Edits to an antibody Fv directed at a molybdopterin synthase sulfur carrier subunit

Target, from Corynebacterium otitidis: MAVVVRLYAGAREAAGAERVVIDHPPETLGGLVAELSRRGGATQAGTGIAEVLSRCSFLGDGRRLDEDAALGGVSTVDVMPPFAGG

Starting Fv: VH: EVQLVESGGGLVQPGRSLRLSCAASGFTISDAHMHWVRQAPGKGLEWVSGIDASKGHTGYADSVKGRFTISRDNAKNSLYLQMNSLRAEDTALYYCAKFAWGKGPPLFDPDVWGQGTMVTVSS VL: DIQMTQSPSSVSASVGDRVTITCRATQGILDDLAWYQQKPGKAPKLLIYAADTLQSGVPSRFSGSGSGTDFTLTISSLQPEDFATYYCQQRFEAPWTFGGGTKVEIK

A model of the two together, with the target as the first chain:
């Protein structure tokens, strides 16, 4: 039931890791984002991980996930920074 | 087989509009980061615009911001570039491309480029 | 925006030569850098992604190195089919800017 979280670009920088394993993942994507945010970290420009993640899109096993998406049956979550800040 | 096929290029006058299309096959377009890249004759590559896989957030090079709009139609598995207020400096071969982030899960698939469609903006 | 400065702009070389091309970013981009080869009339072809990872089907004479701001593409023994223009591209943040290109031509 573990989920592998893969992080890219600014999200990888903020987390300080390109890969995080969550042995007991929350039920939803929103819960996963909260857990990743609690782990802390920041980009080299000083932007905290929670702010970085708030701008990201997420793929579960190659399919996009909305905030309330269930993580049941998902093996991998990809954390994808946006192309533009706004 | 993963394929991208661009269309819609042509000769247009400055100030006019043109819409480029890119038909994707062999993958679901909304699961990929999709891009337009252009190359003026005899010049280098210039990233023009992108649309991300998940939420469809868009980005634009400063040179086209406000004039060009990237979009996709998931039902037709197609990417579009609406080009308004065209200028002579927009003359280029326009490529549709699929790029992955870094070491790219979930796939280690190669980048895919179309063959390009030529846009010529001339009076 | 992140600018990518690529050097040299051209190189004249013989078959068998070792060719080194550099690319410098205006800010740190981790290892989020790709290298492309482009021949006249063709779309660019990905050689290396993530700074040092060789794309499937690309000959082992190509290698990439670097992280942060300074990156290098090396062709260890130039072959006739390697005469082309090479581009770096950062994939760290949009716009995903390219370097200006390096033309490798026959001496």
């Amino acid at each position: 039931m573990a989920v592998v979280v893969r992080l890219y670009a600014g999200a990888r920088e903020a987390a300080g890791a390109e890969r995080v394993v969550i042995d007991h993942p929350p039920e939803t994507l929103g819960g996963l984002v909260a857990e990743l945010s609690r782990r802390g970290g920041a980009t080299q420009a000083g932007t905290g991980i929670a702010e970085v993640l708030s701008r990201c899109s997420f793929l579960g096993d190659g399919r996009r996930l909305d905030e309330d998406a269930a993580l049941g049956g998902v093996s991998t979550v990809d954390v994808m920074p946006p192309f533009a800040g706004g | 087989e993963v394929q991208l096929v661009e269309s819609g290029g042509g000769l247009v006058q400055p100030g006019r509009s043109l819409r480029l299309s890119c038909a994707a096959s062999g993958f679901t377009i909304s699961d990929a980061h999709m891009h337009w890249v252009r190359q003026a004759p005899g010049k280098g590559l210039e990233w023009v615009s992108g649309i991300d896989a998940s939420k469809g957030h868009t980005g634009y090079a400063d040179s086209v911001k406000g004039r060009f709009t990237i979009s996709r139609d998931n039902a037709k598995n197609s990417l579009y570039l609406q080009m308004n207020s065209l200028r002579a400096e927009d003359t280029a071969l326009y490529y549709c491309a699929k790029f992955a982030w870094g070491k790219g899960p979930p796939l280690f698939d190669p980048d895919v480029w179309g063959q390009g469609t030529m846009v010529t903006v001339s009076s | 925006d992140i600018q990518m400065t690529q050097s040299p702009s051209s190189v004249s070389a013989s078959v068998g030569d070792r060719v080194t091309i550099t690319c410098r970013a205006t800010q740190g981009i981790l290892d989020d850098l790709a290298w492309y080869q482009q021949k006249p009339g063709k779309a660019p072809k990905l050689l290396i992604y993530a700074a040092d990872t060789l794309q499937s089907g690309v000959p082992s004479r190509f290698s990439g190195s670097g992280s942060g701001t300074d990156f290098t593409l090396t062709i260890s023994s130039l072959q006739p089919e390697d005469f082309a223009t090479y581009y770096c591209q950062q994939r760290f943040e949009a716009p995903w800017t390219f370097g200006g290109g390096t033309k490798v031509e026959i001496k």

The site centres on the target's Met80–Phe83 loop. Heavy-chain His33, His35 and Asp52 and light-chain Ala94 and Trp96 surround target Phe83. To one side, the light chain meets target Ala9–Glu13; to the other, heavy-chain CDR-H2 meets target Cys56, Ser57 and Arg64. Residues are numbered sequentially along each chain. All structures and binding effects described here are inferred by computation, not observed.

Variant 1 makes heavy-chain D31L in CDR-H1, where the aspartate grazes target Leu59 and Gly62–Arg64. The edit is expected to reduce affinity sharply, so the starting Fv remains the working design. No reliable pose emerges. Leucine removes a negative charge near the target's arginines, which may matter despite the slight contact.

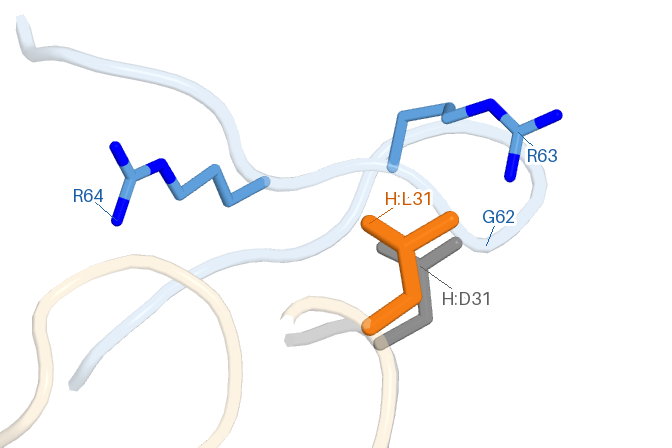
Heavy-chain D31L overlaid on the earlier pose near Gly62–Arg64, with the old side chain gray, the new one orange and target residues blue. In every panel, a dashed line is a polar contact in that particular model; the text counts only contacts that most of the models share.

Variant 2 combines heavy-chain D31E with light-chain D32Q and F92V. Light-chain Asp32 brushes target Ala9 and Arg12, and Phe92, in CDR-L3, rests on target Ala9 and Gly10. By the model, this variant is much less likely to bind. Its placement is uncertain; losing an acid near Arg12 or shrinking the ring could each contribute.

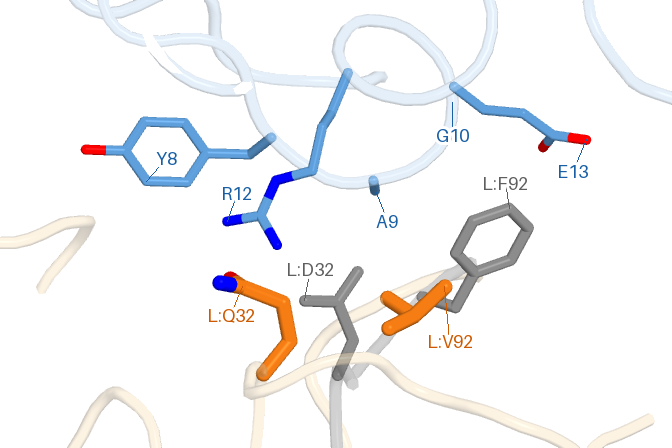
Light-chain F92V and D32Q beside target Ala9, Gly10 and Arg12.

Variant 3 carries heavy-chain D31G and P106T and light-chain D32N. Pro106, in CDR-H3, lies against target Gly62. A large reduction in affinity is expected. The complex cannot be placed with confidence, perhaps because acids near target arginines are lost while the loops become more flexible.

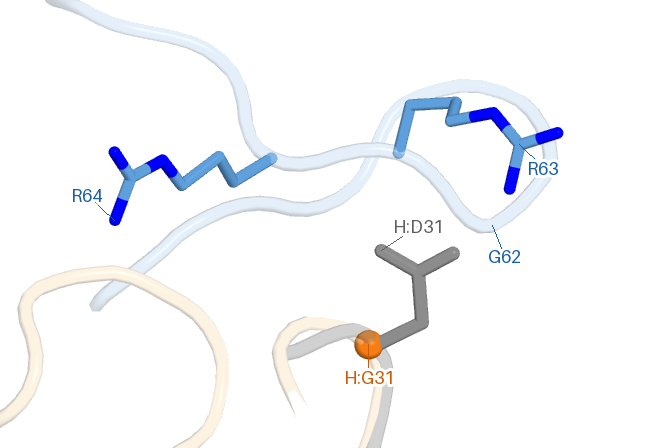
Heavy-chain D31G overlaid on the earlier pose near target Gly62–Arg64.

Variant 4 makes heavy-chain S54D, G59P and P106I. Ser54 contacts target Ser57 and Arg64, Gly59 skims target Phe83 and Ala84, and Pro106 meets Gly62. The model makes binding less likely and offers no dependable pose. Adding one proline and removing another may disturb the loop backbones.

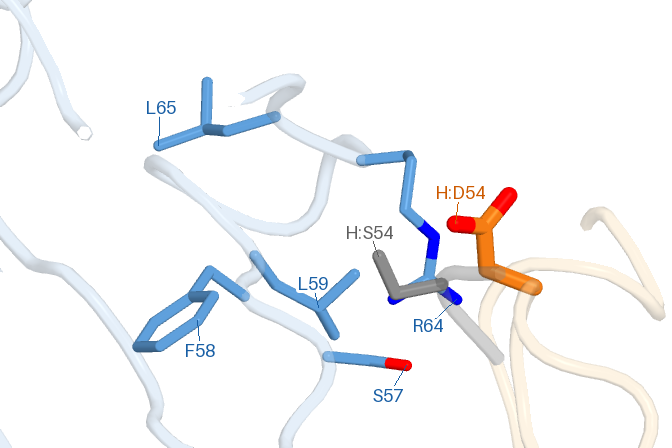
Heavy-chain S54D near target Ser57 and Arg64.

Variant 5 joins heavy-chain G104H to light-chain R91S and F92L. Gly104 has no steady contact, Arg91 grazes target Ala9, and Phe92 covers Ala9 and Gly10. Affinity is expected to fall. The pose is unresolved, though leucine, like valine earlier, might cover this patch less well than a flat ring.

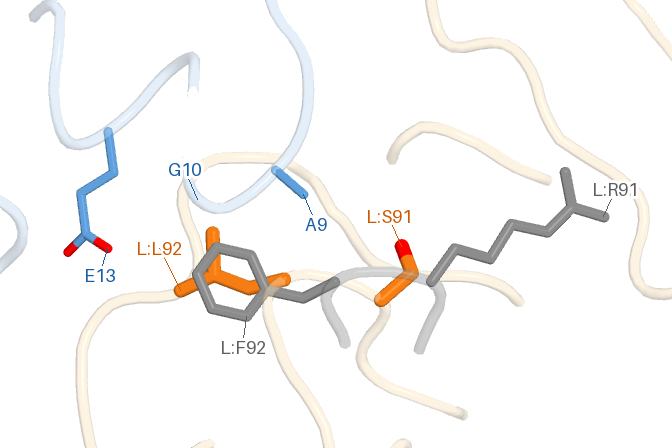
Light-chain F92L and R91S near target Ala9, Gly10 and Glu13.

Variant 6 introduces heavy-chain W101F and L107D and light-chain L30G. Trp101, in CDR-H3, lies on target Tyr8, Met80 and Pro81; Leu107 makes no lasting contact; and Leu30, in CDR-L1, leans on target Arg12 and Glu13. The combination is less likely to bind, by the model. No clear pose results, and each edit gives up hydrophobic surface, a possible cause.

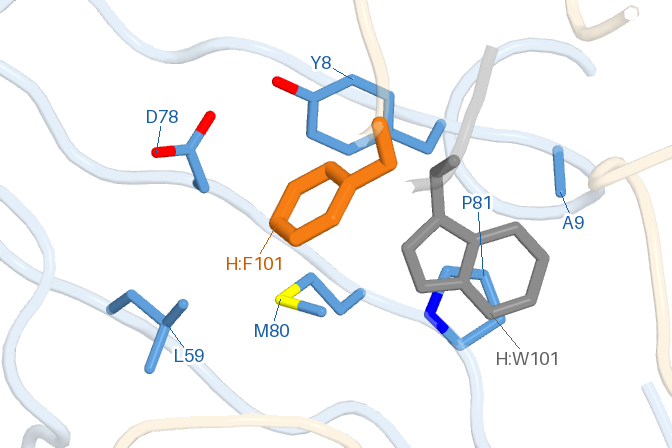
Heavy-chain W101F beside target Tyr8, Met80 and Pro81.

Variant 7 makes heavy-chain H57R in CDR-H2, where histidine only just reaches target Arg55, Pro82 and Phe83. This edit is expected to enhance affinity and enters the working design. Arginine lies along target Arg55 and hydrogen-bonds to the backbone of target Ser54 and Arg55. Its length probably lets it reach carbonyls at this helix end. Elsewhere, heavy-chain Ser30 gains a hydrogen bond to target Arg64, while light-chain Ala94 loses its packing on Phe83.

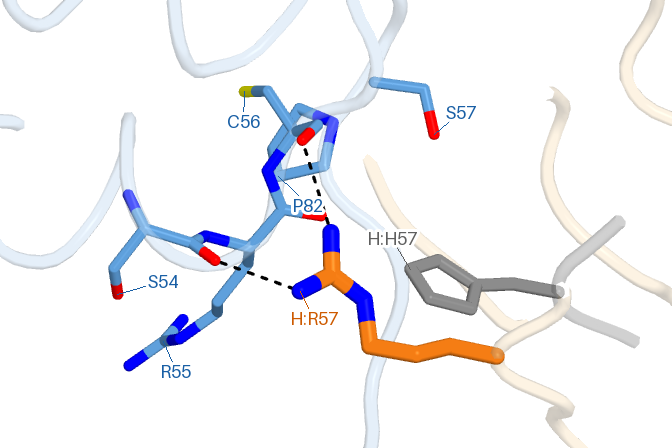
Heavy-chain H57R beside target Ser54, Arg55 and Cys56.

Variant 8 makes heavy-chain H33F and P105E and light-chain D31F. His33 touches target Met80, Pro81 and Phe83 and hydrogen-bonds to the Pro81 backbone. Pro105 brushes target Arg6, and light-chain Asp31 forms a salt bridge with target Arg12. Predicted affinity drops steeply, and no trustworthy pose is found. Phenylalanine can supply neither the hydrogen bond nor the salt bridge, which may explain the loss.

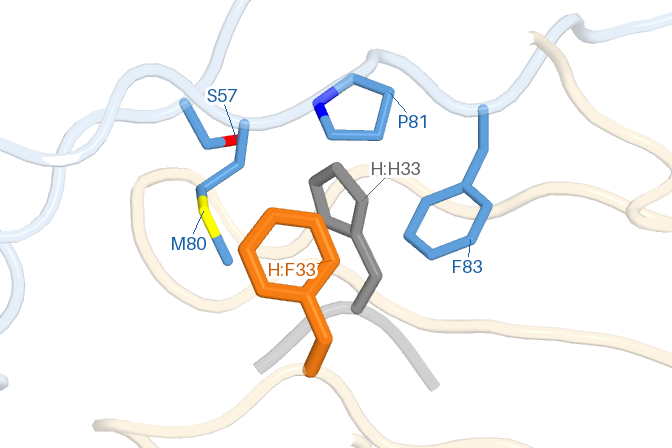
Heavy-chain H33F near target Met80, Pro81 and Phe83.

Variant 9 combines heavy-chain S54D and P105V with light-chain L30I. Ser54 now touches target Arg64 and hydrogen-bonds to target Asp66, while Pro105 and Leu30 keep the neighbours described above. Binding becomes far less likely, by the model. With no settled pose, repulsion between the new aspartate and Asp66 is only a conjecture.

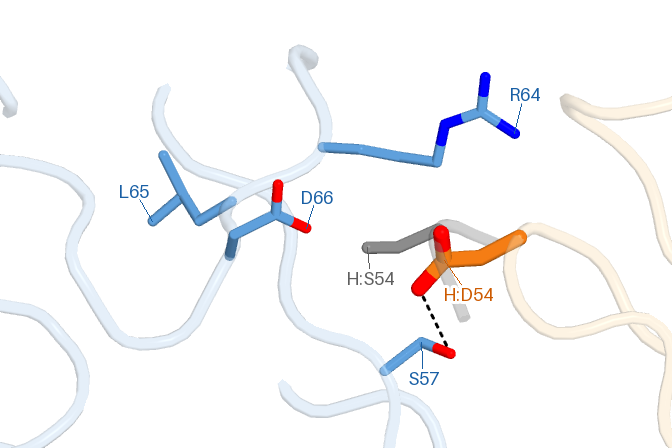
Heavy-chain S54D near target Arg64 and Asp66.

Variant 10 makes heavy-chain S54K, R57K and G104A. Ser54 sits by target Arg64 and Asp66, Arg57 bonds to the target backbone, and Gly104 skims target Arg6. These edits are expected to reduce affinity greatly, and the pose is indeterminate. Lysine may fail to reproduce arginine's hydrogen bonds at 57, and at 54 it brings positive charge toward Arg64.

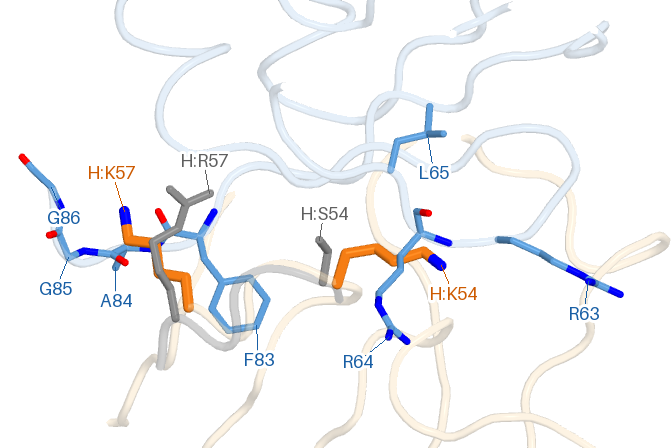
Heavy-chain R57K and S54K overlaid on the earlier pose, with target Arg63–Leu65 and Phe83–Gly86.

Variant 11 combines heavy-chain G50Y with light-chain F92H and A94G. Gly50 scarcely touches target Phe83, Phe92 lies on target Ala9, Gly10 and Glu13, and Ala94 grazes target Ala84. By the model the variant is more likely to bind, and it becomes the working design. Tyr50 packs against Phe83. His92 retains the ring's contacts and adds hydrogen bonds to Glu13 and, backbone to backbone, Gly10. Gly94 bonds to the backbone of target Pro82 and Ala84, perhaps because losing the methyl permits a closer approach. Heavy-chain Asp31 also gains a salt bridge with target Arg63, although heavy-chain Ser30 and Ser54 stop packing on Arg64. Any of the edits could account for the gain.

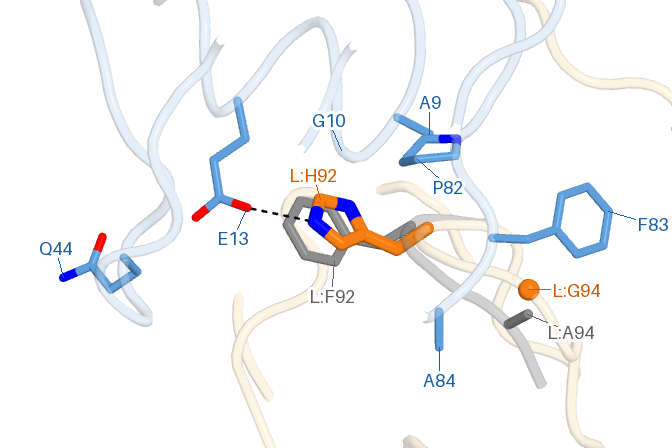
Light-chain F92H and A94G with target Gly10, Glu13, Pro82 and Ala84.

Variant 12 makes heavy-chain A53P and light-chain R91L and W96F. Ala53 touches target Met80 and forms a backbone hydrogen bond to target Ser57. Arg91 brushes target Ala9 and Pro81, and Trp96 rests on Pro81. Affinity is expected to fall substantially, so the edits are dropped. Pro53 packs on Ser57, Leu91 only grazes Ala9, and Phe96 hardly reaches Pro81. Heavy-chain His33 loses its Met80 contact and its bond to Pro81, suggesting a looser hold on the central loop.

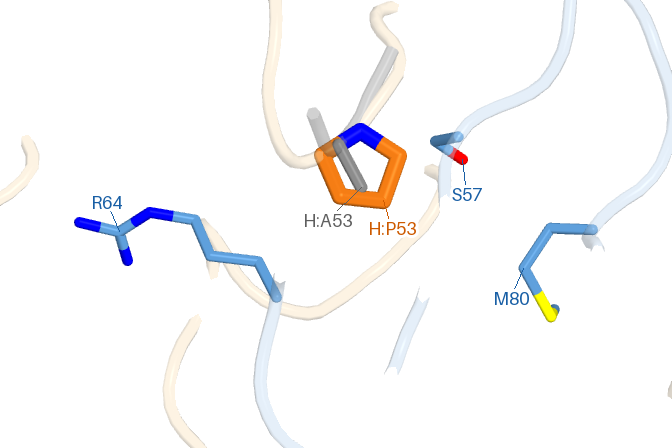
Heavy-chain A53P near target Ser57 and Met80.

Variant 13 carries heavy-chain S30F and A53L and light-chain G94A. Ser30 lightly touches target Arg64, Ala53 sits against target Ser57 and Met80, and Gly94 pairs with the target backbone. The model finds binding much less likely and yields no firm pose. Every edit adds bulk, so crowding is plausible.

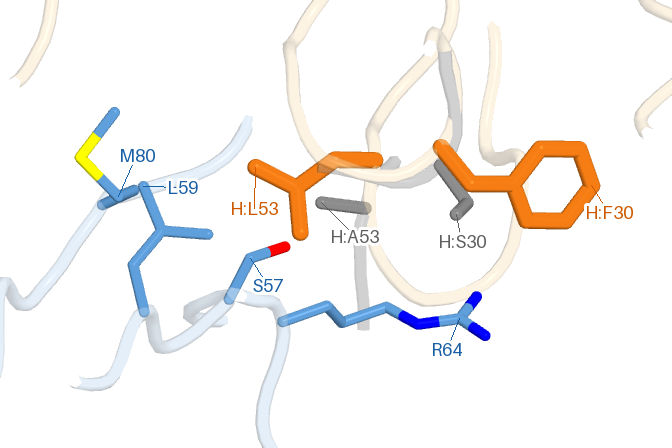
Heavy-chain A53L and S30F near target Ser57, Arg64 and Met80.

Variant 14 makes heavy-chain A53P and W101M and light-chain W96F. Ala53 and Trp96 have the contacts given for variant 12, and Trp101 spans target Tyr8, Leu59, Asp78, Met80 and Pro81. This set is expected to enhance affinity greatly and is carried forward. Met101 keeps Tyr8, Met80 and Pro81, Pro53 packs on Ser57 and Met80, and Phe96 meets both Pro81 and Phe83. Flexible methionine may let the neighbouring residues settle against the loop. Heavy-chain His33 again loses its bond to Pro81, so that loss alone cannot explain variant 12. Compared with that variant, this one both adds Met101 and retains light-chain Arg91, and either could be decisive.

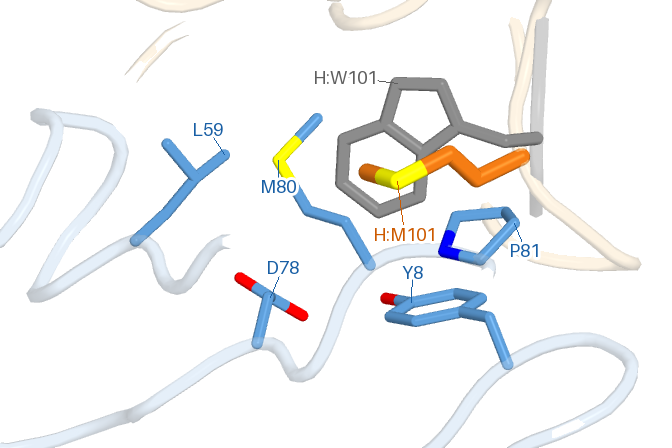
Heavy-chain W101M beside target Tyr8, Met80 and Pro81.

Variant 15 makes light-chain G28N, H92R and P95T. Gly28 skims target Glu13 and Gln44, His92 bonds to target Gly10 and Glu13, and Pro95 brushes target Phe83. A steep loss of affinity is predicted, and the working design stands. The pose is unreliable; losing the compact ring or the proline could unsettle CDR-L3.

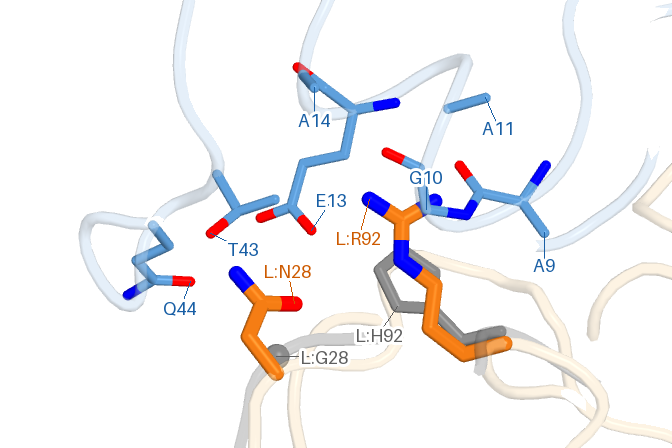
Light-chain H92R and G28N overlaid on the earlier pose near target Gly10, Glu13 and Gln44.

The best design is variant 14, with heavy-chain G50Y, A53P, H57R and W101M and light-chain F92H, A94G and W96F. Its modelled interface is confident, and it is predicted to be far more likely to bind than the starting Fv.

Final Fv: VH: EVQLVESGGGLVQPGRSLRLSCAASGFTISDAHMHWVRQAPGKGLEWVSYIDPSKGRTGYADSVKGRFTISRDNAKNSLYLQMNSLRAEDTALYYCAKFAMGKGPPLFDPDVWGQGTMVTVSS VL: DIQMTQSPSSVSASVGDRVTITCRATQGILDDLAWYQQKPGKAPKLLIYAADTLQSGVPSRFSGSGSGTDFTLTISSLQPEDFATYYCQQRHEGPFTFGGGTKVEIK

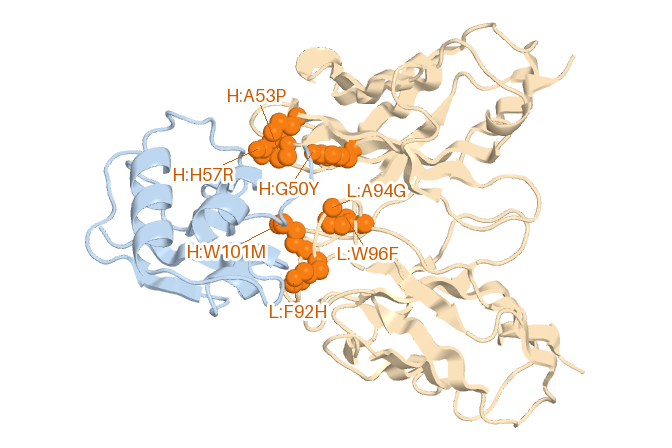
The final complex, with the target pale blue, the binder pale orange and side chains that differ from the start as orange spheres.

The predictions favor enclosing the target's Met80–Phe83 loop with rings at heavy-chain 33, 35 and 50 and light-chain 96, alongside heavy-chain Pro53 and Met101. They also favor hydrogen bonds to exposed target backbone, from heavy-chain Arg57, light-chain Gly94 and light-chain His92, whose polar ring suits target Glu13. Acids belong near the target's arginines: light-chain Asp31 and Asp32 at Arg12, light-chain Glu93 at Arg55, and heavy-chain Asp31 at Arg63. Heavy-chain Lys55 complements target Glu67.

The predictions discourage removing those Asp residues, putting charge at heavy-chain 54, enlarging light-chain Gly94, or using a non-aromatic side chain at light-chain 92. Only heavy-chain H57R and D31L are tested alone, so the other preferences are inferred from combinations and modelled contacts.